An exposed phenylalanine stands out on this site: an arginine follows it directly in the chain, then three acidic residues in a row, so greasy, positive and negative surfaces sit side by side. The target is formylmethanofuran dehydrogenase from Candidatus Methanollivieraceae, an enzyme of the first step in making methane from carbon dioxide; the sequence shown may be one domain of it. The binder is an antibody Fv, numbered sequentially along each chain. Structures and binding effects alike are computed, by scoring interfaces that a model generates, and nothing here is measured.

Target sequence: MTFDLTIVTYEDRDIFREEDIFSESYIERAAVIELDEEEMKRYGVSEGENILLHNDDGEVVVKVKRSEEEGGGIGYMPRSPWSSILLSEETKGGILGYKHIKVNAKKTNAPVTDLKVLFK
Starting design: VH: QVQLQQPGAELVKPGASVKMSCKASGYVSNVALVTWVKQRPGQGLEWIGDIFTFFLGTNYNEKFKSKATLTVDTSSSTAYMQLRSLTSEDSAVYYCARWDYDIEKKELGGVYWGQGTSVTVSS VL: DIVLTQSPVSLAVSLGQRATISCRASESVYYYDVDRMYWYQQKPGQAPKLLIYRASTLASGIPARFSGSGSRTDFTLTIHPVEADDVATYYCQQSRGDPSTFGGGTKLEIK

Modelled complex:
Amino acid sequence: MTFDLTIVTYEDRDIFREEDIFSESYIERAAVIELDEEEMKRYGVSEGENILLHNDDGEVVVKVKRSEEEGGGIGYMPRSPWSSILLSEETKGGILGYKHIKVNAKKTNAPVTDLKVLFK
Amino acid sequence: QVQLQQPGAELVKPGASVKMSCKASGYVSNVALVTWVKQRPGQGLEWIGDIFTFFLGTNYNEKFKSKATLTVDTSSSTAYMQLRSLTSEDSAVYYCARWDYDIEKKELGGVYWGQGTSVTVSS
Amino acid sequence: DIVLTQSPVSLAVSLGQRATISCRASESVYYYDVDRMYWYQQKPGQAPKLLIYRASTLASGIPARFSGSGSRTDFTLTIHPVEADDVATYYCQQSRGDPSTFGGGTKLEIK
């Protein structure tokens, strides 16, 4: 049911070029977690399904997307409001901890977390 | 109501760096995109890069990636751009623009421009 | 880079008449269901002002006599009726390609 992931974030320049962060196209590209096929099989999740990610800093529901990258226990997320809610607010040195975020994950029927919830 | 305040002028030496501010006054949301644009005298506009204020994501024009660094201090609603290794080619007016999102309406709330910082690189 | 070619370079239009400014992109600026094309007005000594975003959406506070049209590679800014306050340089911008780029500008004058 619940499994551990390390989230590695990346910059997707096409996502950052959206001036309308509320658009369906922005959300479809940004509110995702990319898992390789072996990880999806191991955890019983499929592309297009939603998973809840949580840690001590926050929680968020995103949609699973198939990754071309291989990596046990690793999920890839673009830098976005959805990935940023999982970061500690006390980041130091001007370098944010976007690269390696520890989370617990589980499949859910809940919808992708609304942007309004993330900004509250 | 919202105004973006930029320093009016900076006179700098070749090889030096300059850090300029873009401070929002009045009510702004915490969710904005700040865009930086260069305009040399009598010429058109050139996009430098963007920074999101909430998650600090950046996107740079590759031409400027080694030249410019974009940062934001969310507690003061101030965006910064640092230009390094200045040459005469960097003499220009630099504008910031804030694309402010209305979270409740889920739409673009407004776009606000600073009046520009004139940078003169003089030997 | 996507090159934006504006035409004409300048035009003079009588008060109350229609001004038409063209912007042609070297590649389509359509991406995820929208044309990523923007129009700006800039008066001497002032910052640019957004008129139109996503090709045809009028920005907040902009009078309805400004409109944008076109798709993919061919875009038009229309001002009708032209007023004295419209004397300015107009720029198009695309945000589909990397980097984002601007057109060379079109000066509008009153005849």
């Amino acid at each position: 049911m619940t499994f551990d992931l390390t989230i590695v974030t990346y910059e997707d320049r096409d996502i950052f070029r959206e001036e309308d962060i509320f658009s369906e196209s922005y959300i479809e590209r940004a509110a995702v977690i990319e898992l390789d096929e072996e990880e999806m099989k191991r955890y019983g999740v499929s592309e297009g399904e939603n998973i809840l990610l949580h840690n001590d800093d926050g929680e968020v529901v995103v949609k699973v997307k198939r990754s071309e990258e291989e990596g046990g226990g690793i999920g890839y997320m673009p830098r976005s409001p959805w990935s940023s809610i999982l970061l500690s607010e006390e980041t130091k040195g001007g370098i944010l901890g976007y690269k390696h975020i520890k989370v617990n994950a589980k499949k859910t029927n809940a919808p992708v977390t609304d942007l309004k919830v993330l900004f509250k | 109501q919202v105004q973006l305040q930029q320093p009016g002028a900076e006179l700098v030496k070749p090889g030096a760096s300059v850090k300029m501010s873009c401070k929002a006054s009045g009510y702004v949301s915490n969710v904005a995109l700040v865009t930086w644009v260069k305009q040399r005298p009598g010429q058109g506009l050139e996009w430098i890069g963007d920074i999101f204020t909430f998650f600090l994501g950046t996107n740079y024009n590759e031409k400027f990636k080694s030249k410019a660094t974009l940062t934001v201090d969310t507690s003061s609603s101030t965006a910064y751009m640092q230009l390094r290794s200045l040459t005469s080619e960097d003499s220009a007016v630099y504008y910031c623009a804030r694309w402010d999102y209305d979270i409740e309406k889920k739409e673009l709330g407004g776009v606000y421009w600073g009046q520009g910082t004139s940078v003169t690189v003089s030997s | 880079d996507i090159v934006l070619t504006q035409s004409p370079v300048s035009l003079a239009v009588s008060l109350g008449q229609r001004a038409t400014i063209s912007c042609r992109a070297s590649e389509s600026v359509y991406y995820y269901d929208v044309d990523r094309m923007y129009w700006y007005q800039q008066k001497p000594g002032q910052a640019p002002k957004l008129l139109i975003y996503r090709a045809s959406t009028l920005a907040s506070g902009i009078p309805a006599r400004f409109s944008g049209s076109g798709s993919r590679t061919d875009f038009t800014l229309t001002i009708h009726p032209v007023e004295a306050d419209d004397v300015a340089t107009y720029y198009c911008q695309q945000s589909r390609g990397d980097p984002s780029t601007f057109g060379g500008g079109t000066k509008l004058e009153i005849k």

In the starting model, heavy-chain F52, F55 and N59 pack against target F16. Light-chain D98 forms salt bridges with target R13 and R17, while light-chain R36 and R54 pair with target E18 and D20. Each mutant below is built on the working design, which is replaced only when a mutant is predicted to bind better.

Assuming the antibody acquires heavy-chain D102→N + light-chain G97→K, its complex with the target is predicted to be less stable. Light-chain G97, in CDR-L3, hydrogen-bonds to target R17 through its backbone; K97 keeps no steady contact. Lysine brings positive charge towards an arginine, which may explain the loss. Heavy-chain D102, in CDR-H3, only brushes target F22, and N102 does the same. The starting design remains the working design.

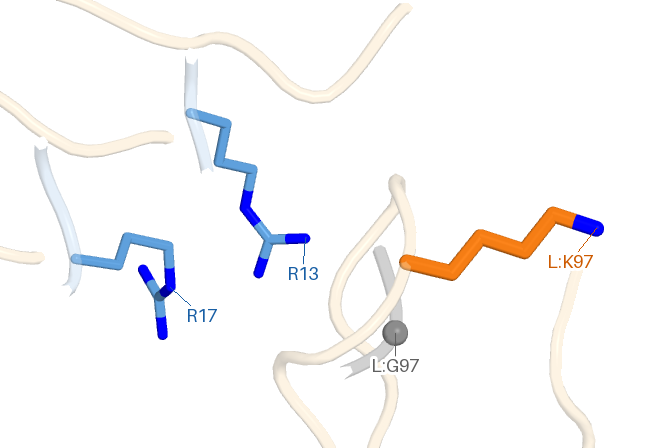
Close-up of light-chain G97→K with target R13 and R17; the old side chain is gray, the new one orange and the target blue. Here and below, any dashes link polar atoms that lie close in one sampled model; the discussion ignores those that don't recur across predictions.

Binding-wise, the heavy-chain L56→G + light-chain Y32→F mutant is predicted to be impaired. L56, in CDR-H2, lightly touches target Y98, whereas G56 grazes R79, K92 and G94. Light-chain F32, in CDR-L1, still packs against target S25 and R29 as Y32 does, and heavy-chain F55 even gains contact with S84. These contacts don't explain the drop, though losing leucine's greasy bulk may contribute. The working design stays.

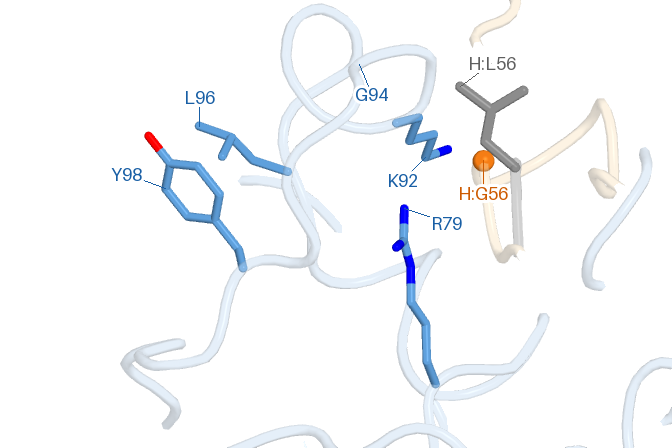
Close-up of heavy-chain L56→G with target R79, K92, G94, L96 and Y98.

If the antibody takes on heavy-chain W99→F + light-chain R36→Y, its engagement with the target will likely be badly impaired. In the working design, W99 of CDR-H3 packs against target E19, and R36 of CDR-L1 forms a salt bridge with target E18. The mutant's modelled placement is too uncertain for its new contacts to be read. Tyrosine cannot replace arginine's positive charge opposite E18, a plausible part of the problem. Neither mutation is kept.

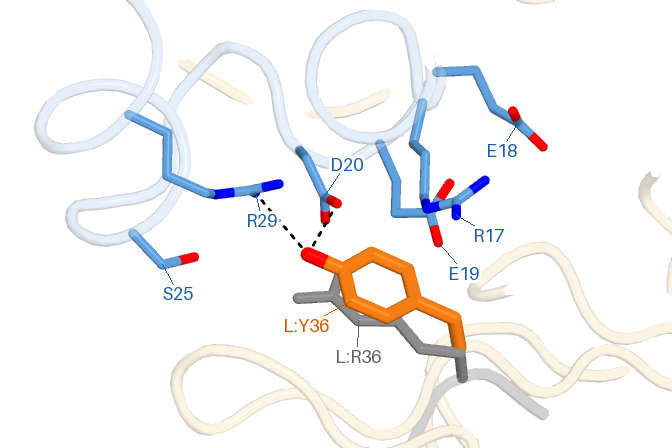
Close-up of light-chain R36→Y with target R17, E18, E19, D20, S25 and R29.

Heavy-chain K106→G + light-chain Y31→Q is predicted to improve binding. K106, in CDR-H3, packs against target F22 and K116 and forms a salt bridge with D114; G106 merely skims F22. In CDR-L1, Q31 keeps Y31's hydrogen bond to target D14 but not its packing there. Heavy-chain F55 gains a backbone hydrogen bond to R79, while heavy-chain I103 loses F22 and light-chain Y32 loses S25. The mutant wins with fewer contacts; removing a lysine from beside target K116 may help. Both mutations enter the working design.

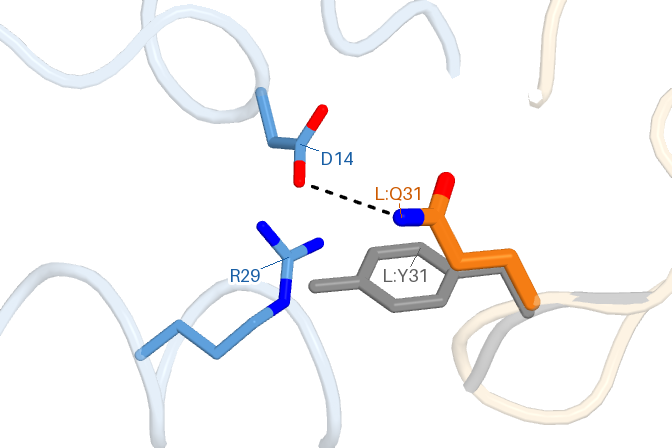
Close-up of light-chain Y31→Q with target D14 and R29.

Assuming the antibody acquires heavy-chain D50→M + heavy-chain T58→I, the complex is predicted to be more stable. Both positions lie in CDR-H2. D50 hardly meets target R17, but M50 packs against it, perhaps because methionine is larger. I58 touches F16 as lightly as T58 does. Nearby, L33 gains E19, F54 gains I21, and N59 moves its packing from R13 to R17; F52 loses I21, and F55 loses its backbone hydrogen bond to R79. The pair is carried forward, its credit shared.

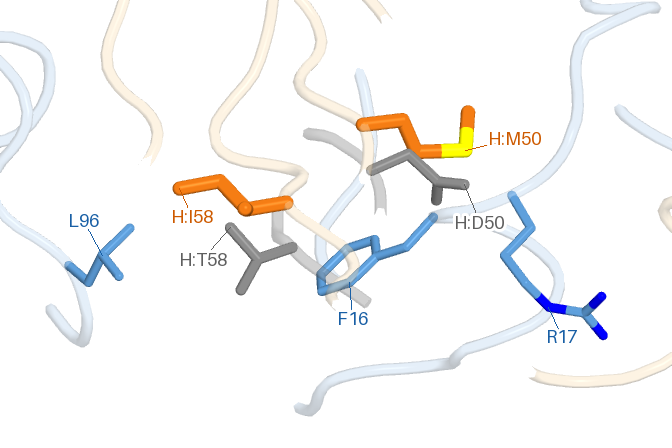
Close-up of heavy-chain D50→M and T58→I with target F16, R17 and L96.

Binding-wise, the heavy-chain G106→P + light-chain D98→E mutant is predicted to be severely impaired. P106 packs against target F22, which G106 only grazes. In CDR-L3, D98 forms a salt bridge with target R13 and packs against R17; E98 packs against both arginines without the salt bridge. Heavy-chain F54 also loses I21, and N59 loses F16 and R17. Glutamate preserves the charge, so its extra length may be what fits poorly. The working design is unchanged.

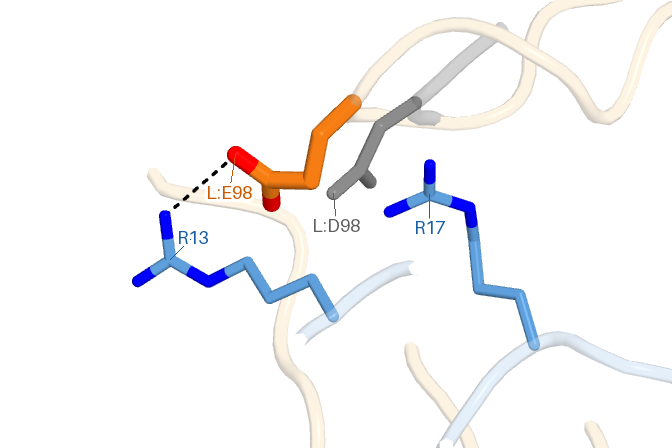
Close-up of light-chain D98→E with target R13 and R17.

If the antibody takes on heavy-chain G106→E + heavy-chain E107→S, its engagement with the target will likely be preserved. Both residues belong to CDR-H3. E106 packs against target F22, more than G106 manages, but it also sits close to D114, another acid. That repulsion may cancel the gain. S107 brushes F22 just as E107 does. With no predicted advantage, the mutant is set aside.

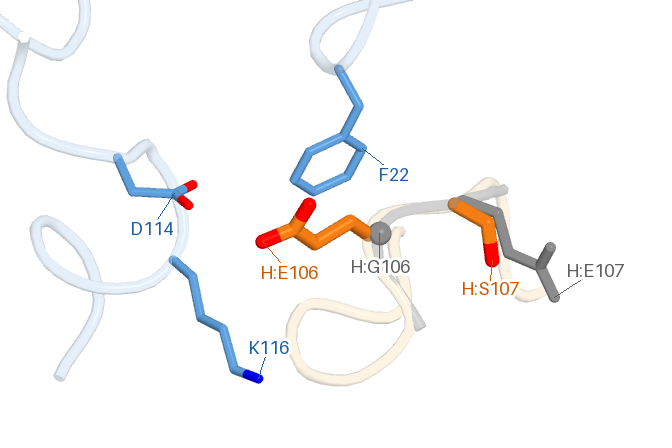
Close-up of heavy-chain G106→E and E107→S with target F22, D114 and K116.

Heavy-chain G57→I + light-chain Y32→Q is predicted to weaken binding greatly. In CDR-H2, G57 barely reaches target F16, while I57 packs against F16 and S80. In CDR-L1, Y32 hydrogen-bonds to target D14 and packs against D14 and R29; Q32 has only S25. The whole pose shifts: heavy-chain L33 trades E19 for E18, M50 trades R17 for F16, and I21 passes from F54 to F52. Isoleucine's bulk in place of glycine may force that shift. The working design stands.

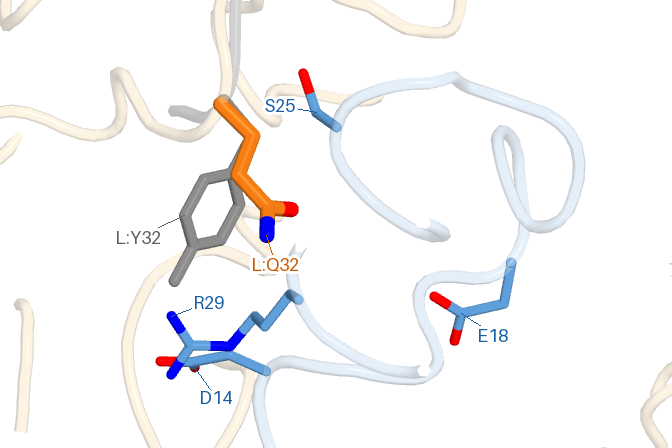
Close-up of light-chain Y32→Q with target D14, E18, S25 and R29.

Assuming the antibody acquires heavy-chain F55→L + heavy-chain I103→L, the complex is predicted to be less stable. F55, in CDR-H2, packs against target I15, F16, R79, S80 and P81. L55 retains F16, S80 and P81 and hydrogen-bonds to R79 through its backbone. In CDR-H3, I103 contacts F22 and K116, and L103 contacts F22 and F119. Leucine lacks the aromatic ring of phenylalanine, a possible reason for the loss. Neither mutation is adopted.

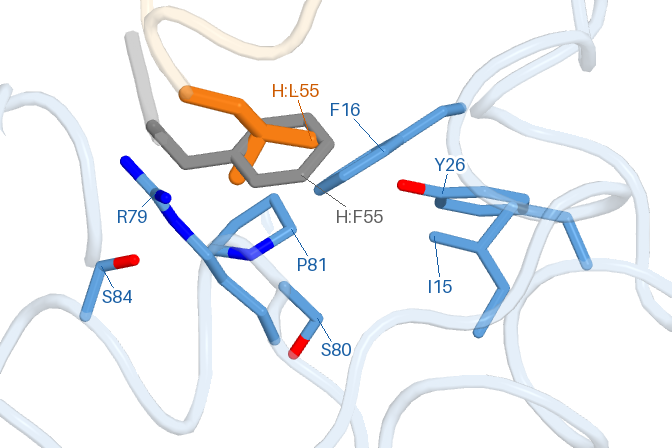
Close-up of heavy-chain F55→L with target I15, F16, Y26, R79, S80, P81 and S84.

Binding-wise, the heavy-chain Y101→M + light-chain D98→G mutant is predicted to be severely impaired. Y101, in CDR-H3, hydrogen-bonds to the backbone of target E19 and packs against E19, I21 and F22; M101 keeps only the packing on E19 and I21. Light-chain D98 holds target R13 in a salt bridge, while G98 has no steady contact. Heavy-chain M50 gains F16 and E104 gains a backbone hydrogen bond to K116, but L33 loses E19, and F54 loses I21 and P81. Removing negative charge opposite two arginines probably hurts. The working design remains.

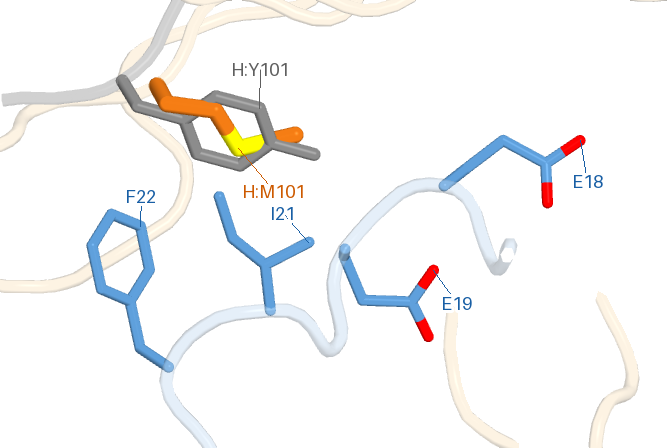
Close-up of heavy-chain Y101→M with target E18, E19, I21 and F22.

If the antibody takes on heavy-chain E104→Q + light-chain Y32→Q, its engagement with the target will likely be preserved. In CDR-H3, E104 and Q104 both touch target K116 only lightly. Light-chain Q32 again gives up D14 and R29 for S25. Meanwhile light-chain R54 gains a salt bridge with E19, and light-chain R36 no longer crowds target R29; such gains may offset the loss. Since Y32→Q is tolerated here, G57→I looks the likelier culprit in the earlier pairing, though that isn't proof. The working design is kept.

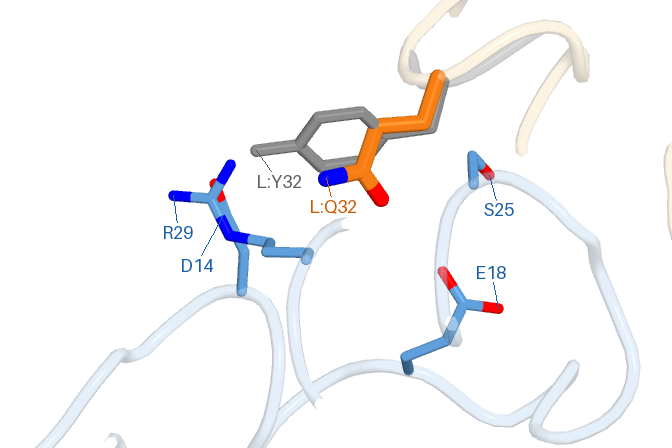
Close-up of light-chain Y32→Q with target D14, E18, S25 and R29.

Heavy-chain F52→W + heavy-chain I58→Y is predicted to improve binding. Both sit in CDR-H2. F52 packs against target F16; W52 instead hydrogen-bonds to F16's backbone and packs against E19 and I21. I58 only skims F16, whereas Y58 packs against E11 and F16 and hydrogen-bonds to E11. Heavy-chain M50 gains F16, N59 gains a hydrogen bond to R17 but loses F16, and light-chain R54 gains a salt bridge with E19. L33 loses E19, and F54 loses I21. Both new side chains combine aromatic surface with hydrogen-bonding ability, which may suit this mixed surface. Both join the working design.

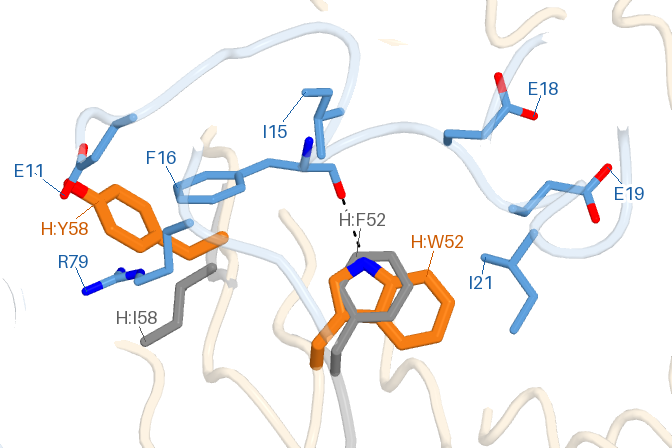
Close-up of heavy-chain F52→W and I58→Y with target E11, I15, F16, E18, E19, I21 and R79.

Assuming the antibody acquires heavy-chain Y58→I + light-chain D98→K, the complex is predicted to be far less stable. I58 abandons target E11 and F16 for G94, and K98 barely touches R13, where D98 forms a salt bridge. The pose shifts: heavy-chain W52 loses its hydrogen bond to F16's backbone, F54 loses P81, and F55 loses F16, while Y101 gains a hydrogen bond to E18's backbone. Lysine facing R13 and R17 probably repels them. The working design holds.

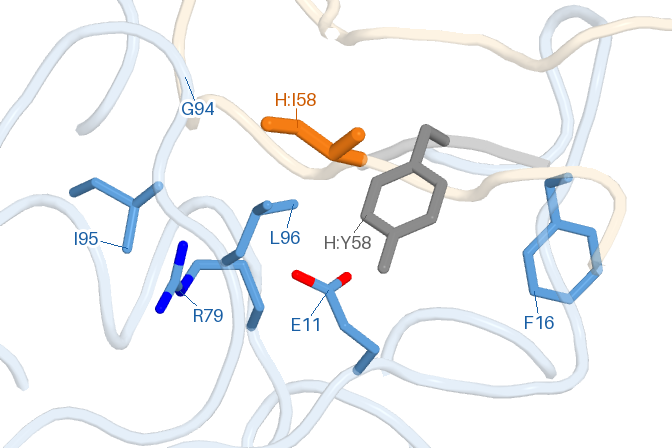
Close-up of heavy-chain Y58→I with target E11, F16, R79, G94, I95 and L96.

Binding-wise, the heavy-chain F55→Y + heavy-chain Y101→W mutant is predicted to be unchanged. Y55 retains F55's packing against target F16, R79, S80 and P81. W101 still packs against E19, I21 and F22 but loses Y101's hydrogen bond to E19's backbone. Elsewhere, heavy-chain W99 loses E19, I103 loses F22, and light-chain R54 loses its salt bridge with E19. Both substitutions preserve an aromatic side chain, which may be why binding is expected to hold. The working design doesn't change.

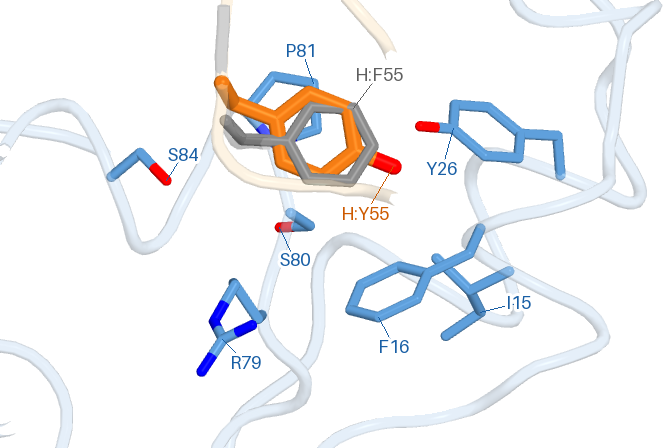
Close-up of heavy-chain F55→Y with target I15, F16, Y26, R79, S80, P81 and S84.

If the antibody takes on heavy-chain I103→K + light-chain Y32→H, its engagement with the target will likely be impaired. I103 packs against target F22, K116 and F119; K103 only grazes K116, F119 and K120. Light-chain H32 hydrogen-bonds to S25, giving up D14 and R29. Heavy-chain N59 moves its hydrogen bond from R17 to R13, and the salt bridge with E19 passes from light-chain R54 to R36. A lysine among target lysines is a likely source of repulsion. The mutant is dropped.

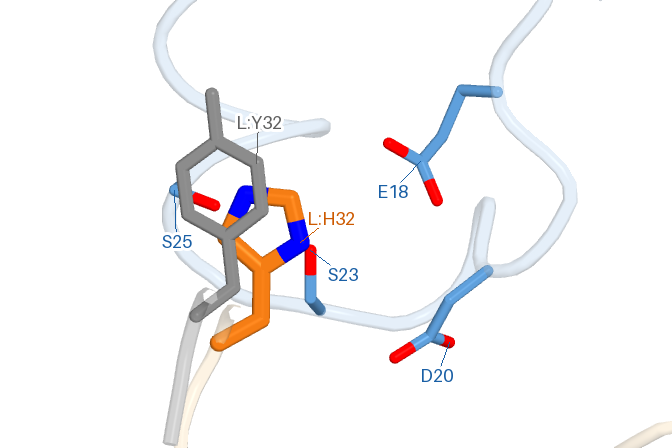
Close-up of light-chain Y32→H, the old binder laid onto the new pose, with target E18, D20, S23 and S25.

Heavy-chain L56→V + heavy-chain D102→E is predicted to have no effect on binding. L56 hydrogen-bonds to target R79 through its backbone; V56 packs against R79 and Y98 instead. E102, like D102, just brushes F22. Valine is still greasy, so the exchange of contacts may roughly balance. The working design stays as it is.

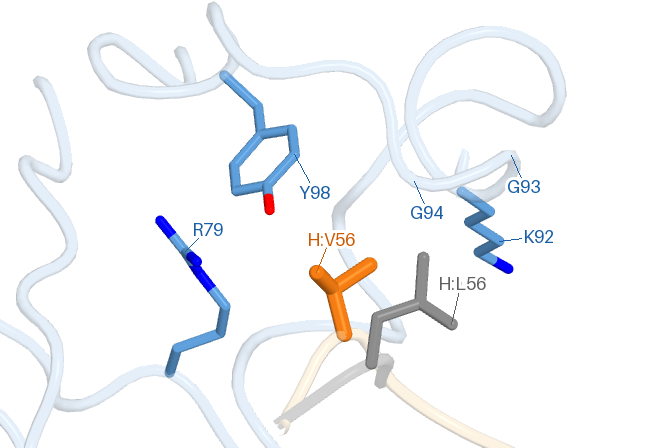
Close-up of heavy-chain L56→V with target R79, K92, G93, G94 and Y98.

The overall best is therefore the design that took on F52→W + I58→Y. Relative to the start, it carries heavy-chain D50→M, F52→W, T58→Y and K106→G, plus light-chain Y31→Q. It is predicted to bind far better than the start, with a confidently modelled interface, but whether it binds in reality is unknown.

Final design: VH: QVQLQQPGAELVKPGASVKMSCKASGYVSNVALVTWVKQRPGQGLEWIGMIWTFFLGYNYNEKFKSKATLTVDTSSSTAYMQLRSLTSEDSAVYYCARWDYDIEKGELGGVYWGQGTSVTVSS VL: DIVLTQSPVSLAVSLGQRATISCRASESVYQYDVDRMYWYQQKPGQAPKLLIYRASTLASGIPARFSGSGSRTDFTLTIHPVEADDVATYYCQQSRGDPSTFGGGTKLEIK

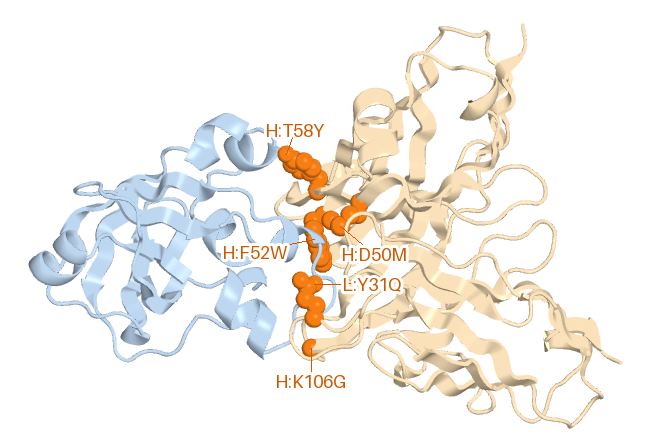
The whole final complex, with the target pale blue, the binder pale orange and the side chains that differ from the start as orange spheres.

What, then, does this target want from a binder? Around F16 and R17, the predictions favor a broad CDR-H2 surface: methionine at heavy-chain 50, tryptophan at 52, an aromatic at 55 and tyrosine at 58. The gains at 50, 52 and 58 come from paired mutations, so their separate shares are unknown. At 55, tyrosine is tolerated where leucine accompanies a loss, again in pairs.

Opposite R13 and R17, keep aspartate at light-chain 98. Glutamate, glycine and lysine there all coincide with large predicted losses, though always beside another mutation. Light-chain R36 and R54 suit the acidic stretch E18 to D20, although only R36 is tested. In CDR-H3, an aromatic at 101 and a greasy isoleucine at 103 look favorable against I21, F22 and F119. Glycine at 106 belongs to a winning pair; glutamate seems tolerated there, while proline appears only in a losing one.

Avoid placing lysine near the target's arginines and lysines, as at light-chain 97 and 98 or heavy-chain 103, and be wary of bulk at heavy-chain G57. Light-chain 32 is less clear, since glutamine there is harmless in one pairing and part of a large loss in another. Contact counts alone mislead, too: the K106→G pair is predicted to improve binding while touching less.